A histidine, set on a helix beside a pair of isoleucines, marks the site that a 120-residue nanobody addresses on the DUF7344 domain-containing protein from Natrialba. The target sequence may represent a single domain of that protein. All structures and outcomes here are computational predictions, untested by experiment.

Target sequence: MDNWEGMFLDSVYDMLSETRCRYVLYHLNEVEETTVKELARVVTRREQDKPDEDNVTISLIHDHLPRLAGVGVIDYERANGTVETTDRFDPARETIERSKRTELEGGSSSTELTENR

Starting nanobody: QVQLQESGGGLVQAGGSLRLSCAASGSIISSNVVDWDRQAPGKQRELVATITSSGSTAYADSVKGRFTISRDNAKNTVYLQMNSLKPEDTAVYYCNAIWFTESGPYVIYWGQGTQVTVSS

Computed backbone of the complex, before any changes:
Amino acid sequence: MDNWEGMFLDSVYDMLSETRCRYVLYHLNEVEETTVKELARVVTRREQDKPDEDNVTISLIHDHLPRLAGVGVIDYERANGTVETTDRFDPARETIERSKRTELEGGSSSTELTENR
Amino acid sequence: QVQLQESGGGLVQAGGSLRLSCAASGSIISSNVVDWDRQAPGKQRELVATITSSGSTAYADSVKGRFTISRDNAKNTVYLQMNSLKPEDTAVYYCNAIWFTESGPYVIYWGQGTQVTVSS
């Protein structure tokens, strides 16, 4: 169990290091169940680079959602494009919430100097 | 209910080319995403190429620069042009197509597959 817990924690931080994964996780923390189409719209609206929604869709279906499912934090059903959180999502919620507060506040106020830790 | 049909598979020597076609009983052009997957004996199915309704594409690293996916609206067909074929490309190739719904799960339909065999 110890080795699995360490690898799981590493996986959580790897997911949070990628902008697209963060916006997927933030949305799932709010709704717990969603679809590929809704995620693509949410991610497209939130990313500053104004990505093409079709490119976001491709990356979700074939890259980001399979990887998140491989970590065990979501159930992704490619047969119908549904996405749900799992029980394994719960241990990551606090970290996801901290990341969300930093990123959403960071657009107006957050810096390393303001957080001090 | 939509049925997809692949065609264009066959036996080809290494370095050769094939073009696969995917058509639907309805309209494949109305789909939001079309994928080509492949499955070799004893291996897991893998994504090869994908195309969206707007023409955005993506490819597996193993086929980049050799394979091209395209939509032909006039012929209501999606193609996979496979050039510089290698024995490692030997597999059953499947197309699938995704239609998004307004508020729910999407619908996906699968083709029956077409065999591609590349001899050395």
């Amino acid at each position: 169990m110890d080795n699995w817990e360490g690898m799981f924690l590493d996986s959580v931080y790897d997911m949070l290091s990628e902008t697209r994964c963060r916006y997927v996780l933030y949305h799932l923390n709010e709704v717990e169940e969603t679809t590929v189409k809704e995620l693509a719209r949410v991610v497209t609206r939130r990313e500053q680079d104004k990505p093409d929604e079709d490119n976001v869709t491709i990356s979700l279906i074939h890259d980001h959602l399979p990887r998140l499912a491989g970590v065990g934090v979501i159930d992704y059903e490619r047969a119908n494009g549904t996405v749900e959180t799992t029980d394994r999502f719960d241990p990551a919620r606090e970290t996801i919430e901290r990341s969300k507060r930093t990123e959403l506040e960071g657009g107006s106020s957050s810096t390393e100097l303001t957080e001090n830790r | 209910q939509v049925q997809l049909q692949e065609s264009g598979g066959g036996l080809v020597q290494a370095g050769g080319s094939l073009r696969l076609s995917c058509a639907a009983s309805g309209s494949i052009i109305s789909s939001n995403v079309v994928d080509w997957d492949r499955q070799a004996p004893g291996k897991q199915r893998e994504l090869v190429a994908t195309i969206t309704s707007s023409g955005s594409t993506a490819y597996a690293d193993s086929v980049k620069g050799r394979f091209t996916i395209s939509r032909d609206n006039a012929k209501n067909t999606v193609y996979l042009q496979m050039n510089s074929l290698k024995p490692e490309d030997t597999a059953v190739y499947y197309c699938n197509a995704i239609w998004f719904t307004e508020s729910g799960p999407y619908v996906i339909y699968w083709g029956q597959g077409t065999q591609v065999t590349v001899s050395s």

Numbering is sequential along each chain rather than by an antibody scheme. Initially, the nanobody's CDR2 lies against the helix bearing target D54, I58 and H62, while CDR3 reaches target K37 and the loop from R78 to N80. Mutations always refer to the nanobody, and each candidate is made from and compared with the reference, the best design so far.

The first candidate combines N32->K, at a CDR1 position with no stable contact, and P105->R, replacing a CDR3 proline that rests on target N80 and T82. It ranks far lower than the starting design. No reliable binding pose emerges, so contacts cannot explain the loss.

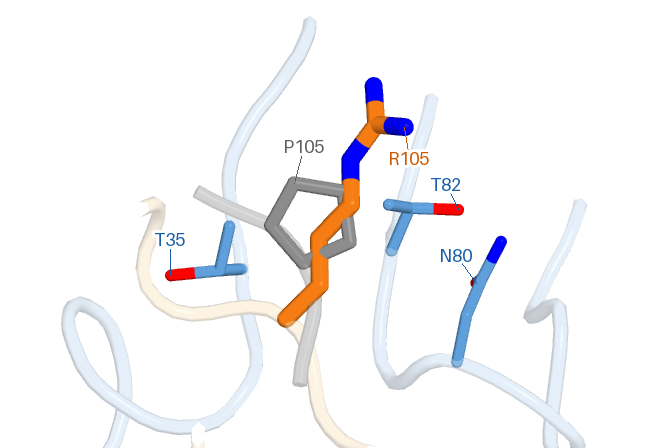
P105->R near target T35, N80 and T82, with the old side chain gray, the new one orange and target residues blue. Each close-up shows one of several predicted models, with close polar atoms joined by dashes; only those that persist from model to model count as bonds in the text.

Another candidate pairs P105->R with V33->L in CDR1 and A58->L in CDR2. The valine grazes target T57 and I61, and the alanine grazes target I58. The modelled interface improves, and all three mutations enter the reference. Both leucines pack against target I58, while R105 retains target T82. Nanobody Y106 gains a hydrogen bond to target Y76, although framework D37 loses its salt bridge to target R78. Better hydrophobic burial of the isoleucine is a plausible cause, but no mutation is isolated.

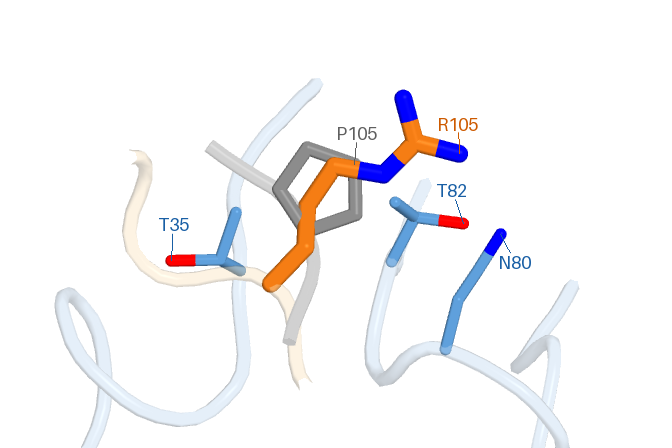
P105->R beside target T35, N80 and T82.

T57->E in CDR2 is tried with G104->A and I108->L in CDR3. The threonine brushes target I58, the glycine brushes target T35 and K37, and the isoleucine leans on target A79. A large predicted loss follows. A104 and L108 add packing and backbone hydrogen bonds, to target T35 and A79 respectively, while E57 finds no lasting partner. The contacts do not account for the decline.

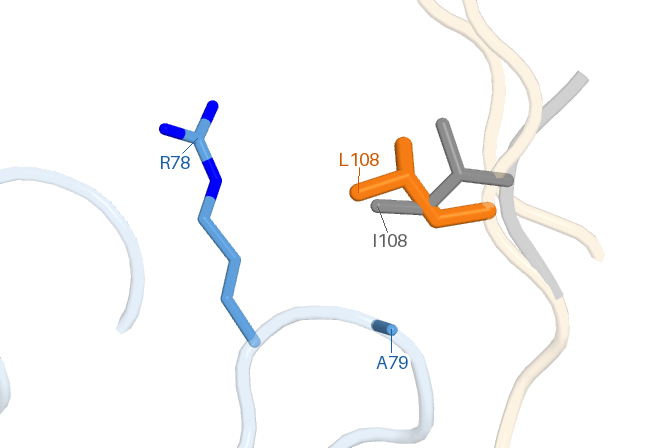
I108->L with target R78 and A79.

D35->Y replaces a CDR1 aspartate that hydrogen-bonds to target H62. This candidate ranks lower. The tyrosine packs on target I58 and H62, but the hydrogen bond disappears, as do those from nanobody T52 and S54 to target D54. The bulky ring probably shifts the nanobody along the helix, trading polar contacts for packing.

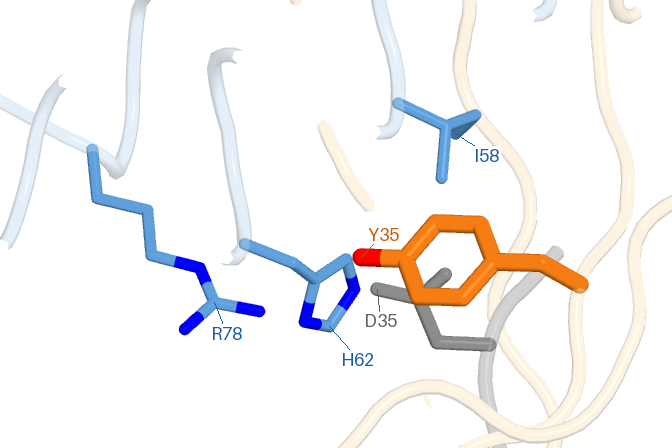
D35->Y with target I58, H62 and R78.

T57->V and G104->L revisit the light contacts with target I58 and with target T35 and K37, respectively. The modelled interface deteriorates. V57 remains peripheral, whereas L104 packs on target T35 and K37 and forms a backbone hydrogen bond to the former. CDR3 may depend on glycine's backbone freedom, though the valine could also be responsible.

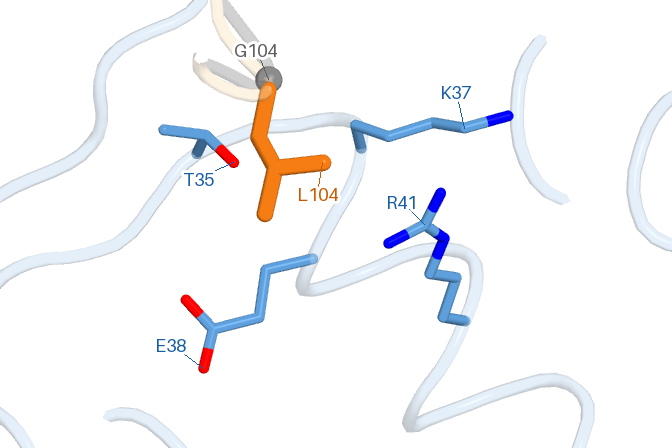
G104->L near target T35, K37, E38 and R41.

F100->H alters the CDR3 ring that lies against target V36, K37 and T57. The predicted loss is large, and the nanobody no longer docks convincingly. A smaller, more polar ring is probably a poor match for the valine and the aliphatic stem of the lysine.

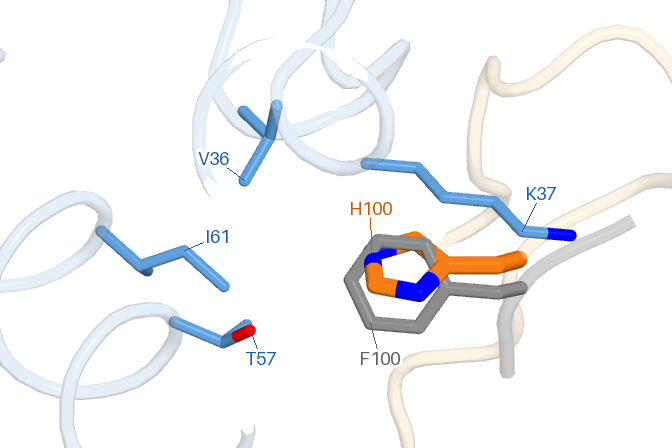
F100->H among target V36, K37, T57 and I61.

Y106->L replaces a CDR3 tyrosine that packs on target V36 and R78 through G81, hydrogen-bonding to target Y76 and the backbones of R78 and N80. The candidate ranks far lower. Leucine keeps only the backbone bond to target N80 and packing on N80 and G81. It apparently lacks the reach to fill this pocket, and it has no hydroxyl to offer.

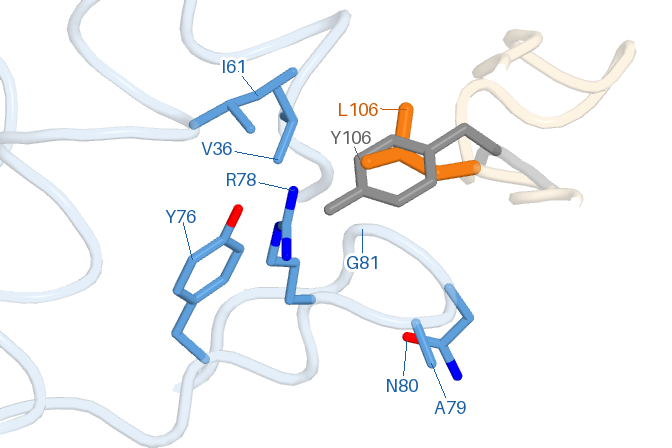
Y106->L with target V36, I61, Y76 and R78 through G81.

S54->V and S56->D change CDR2 serines that hydrogen-bond to target D54 and D52, respectively, and G104->Y changes the glycine near target T35 and K37. The modelled interface deteriorates sharply, leaving no dependable pose. Removing a hydroxyl and placing a carboxylate beside the target's aspartates could both be costly, as could the loss of glycine.

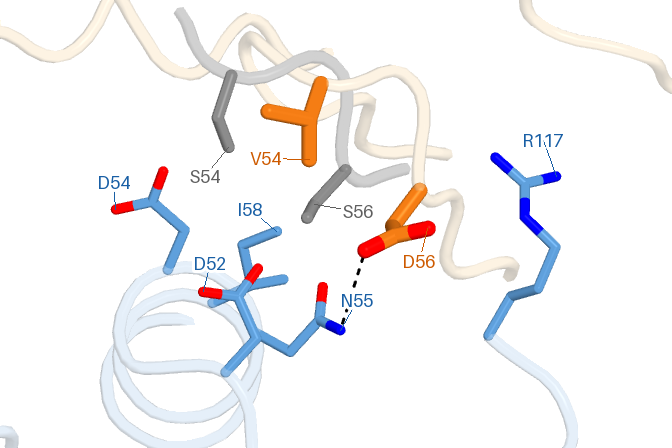
S54->V and S56->D near target D52, D54, N55, I58 and R117.

T50->E acts on a CDR2 threonine packed against target I58. On its own it brings a large predicted loss, with no credible docking. The likely difficulty is burying a longer, charged side chain against a hydrophobic residue.

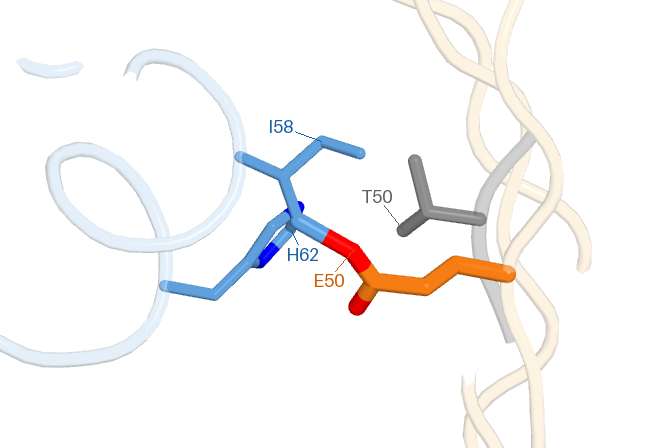
T50->E beside target I58 and H62.

Within CDR3, I98->L, F100->A and G104->Q are combined. The isoleucine contacts target I61, the phenylalanine covers target V36, K37 and T57, and the glycine skims target T35 and K37. This candidate ranks far lower and has no well-defined pose. Losing the phenyl ring may be sufficient, given the histidine result, but the other mutations could contribute.

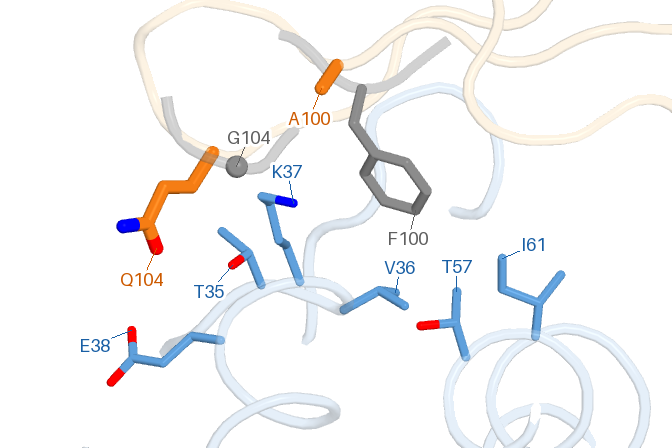
F100->A and G104->Q near target T35, V36, K37, E38, T57 and I61.

Y106->L, at the tyrosine in the target's loop pocket, returns with T52->S, at a CDR2 threonine that hydrogen-bonds to target D54 and packs on D54 and I58. The result is a predicted loss. L106 again holds only target N80 and G81, and S52 keeps target D54 but releases I58. The decline is milder than with Y106->L alone, suggesting that the serine is at least tolerated.

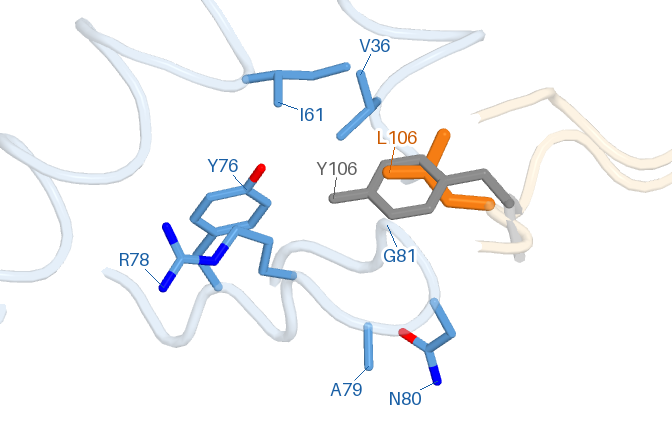
Y106->L beside target V36, I61, Y76 and R78 through G81.

D35->K reverses the charge of the residue bonded to target H62, while F100->V shrinks the one covering target V36, K37 and T57. The modelled interface deteriorates severely, and the pose becomes uncertain. Lysine cannot accept a hydrogen bond as aspartate does, and valine covers less than phenylalanine; either may matter.

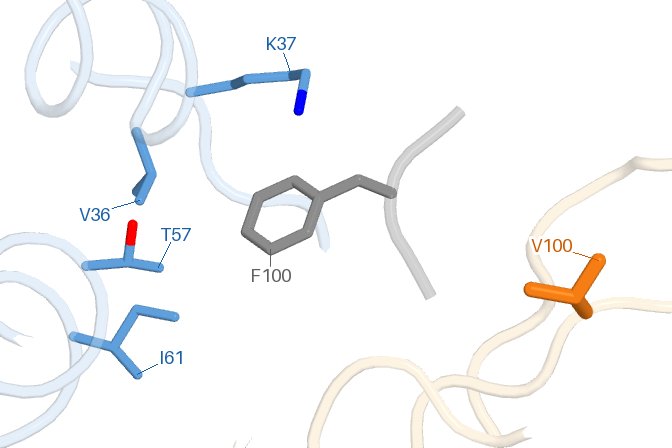
F100->V laid onto the reference pose, with target V36, K37, T57 and I61.

L58->F, G104->T and R105->L replace residues that pack on target I58, graze target T35 and K37, and rest on target T82, respectively. The combination ranks far lower. F58 extends to target H62 and D63, T104 meets target K37, and L105 moves to target T35. Nanobody D37 regains its salt bridge to target R78, but nanobody T52 and S56 lose their hydrogen bonds to target D54 and D52. As with D35->Y, extra bulk on the helix may displace CDR2.

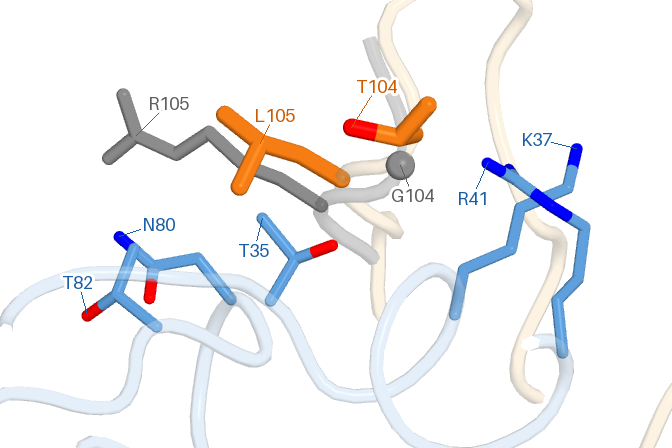
G104->T and R105->L near target T35, K37, R41, N80 and T82.

T101->L changes a CDR3 threonine that has no persistent target contact in the reference. It yields a predicted gain and is carried forward. The leucine only brushes target K37, so contacts offer little explanation; an effect on loop conformation is possible.

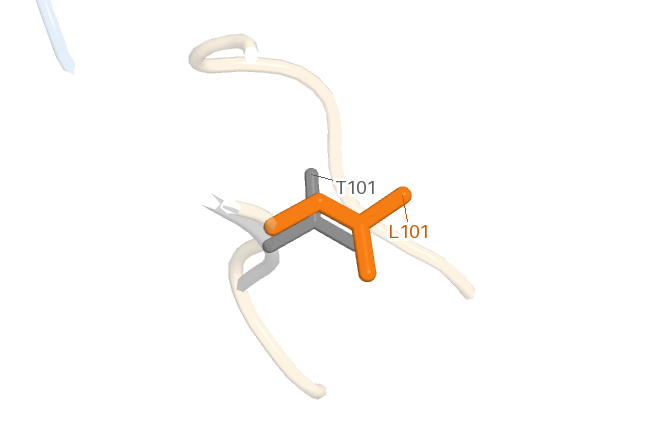
T101->L, with no target residue close enough to be drawn.

N32->K, at the unengaged CDR1 asparagine, is now paired with T52->S, at the threonine touching target D54 and I58. The modelled interface improves, and this candidate becomes the reference. K32 forms a salt bridge with target D54, and S52 preserves the hydrogen bond to it. Nanobody S54 adds a backbone bond to the same aspartate, and nanobody S56 bonds to target N55. Charge complementarity plausibly helps, perhaps with serine making room. The lysine's presence in the first candidate suggests that its effect depends on context.

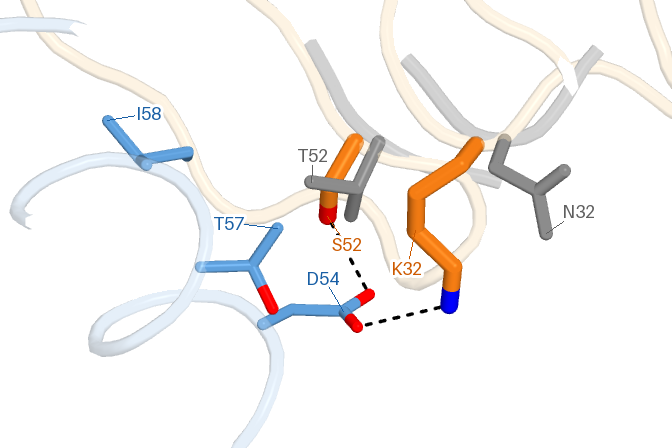
N32->K and T52->S with target D54, T57 and I58.

K32->R, S56->Y and L58->S alter the salt bridge to target D54, the hydrogen bonds to target D52 and N55, and the packing on target I58, respectively. The candidate ranks lower. R32 keeps the bridge and adds a hydrogen bond to target T57, but Y56 merely packs where serine bonded, and S58 scarcely reaches the isoleucine. These two losses probably outweigh anything the arginine adds.

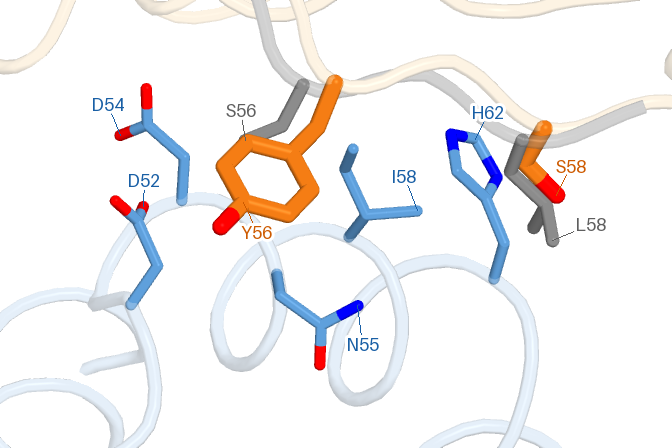
S56->Y and L58->S near target D52, D54, N55, I58 and H62.

The best design overall carries N32->K, V33->L, T52->S, A58->L, T101->L and P105->R. It ranks far higher than the starting nanobody, and its interface is predicted with confidence.

Final nanobody: QVQLQESGGGLVQAGGSLRLSCAASGSIISSKLVDWDRQAPGKQRELVATISSSGSTLYADSVKGRFTISRDNAKNTVYLQMNSLKPEDTAVYYCNAIWFLESGRYVIYWGQGTQVTVSS

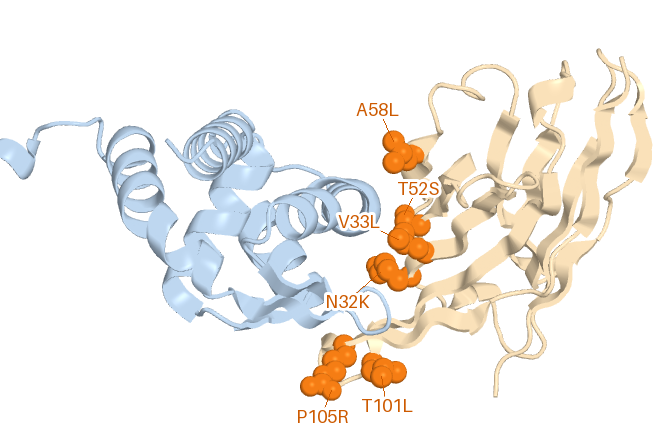
The final complex, with the target pale blue, the nanobody pale orange and side chains differing from the start as orange spheres.

Against this target, the predictions favor two aromatic anchors in CDR3: F100 on target V36 and K37, and Y106 hydrogen-bonded within the pocket by target Y76 and R78 through G81. Along the helix, they favor leucines at nanobody positions 33 and 58 and threonine at 50 around target I58, with nanobody D35 bonded to target H62. The polar patch of target D52, D54 and N55 suits small hydroxyl donors at nanobody positions 52, 54 and 56, supported by lysine at 32.

The predictions disfavor shrinking either anchor, placing acid against target I58, and adding bulk that appears to cost CDR2 its hydrogen bonds. Nanobody G104 is best retained, since every candidate replacing it ranks lower, although none changes it alone.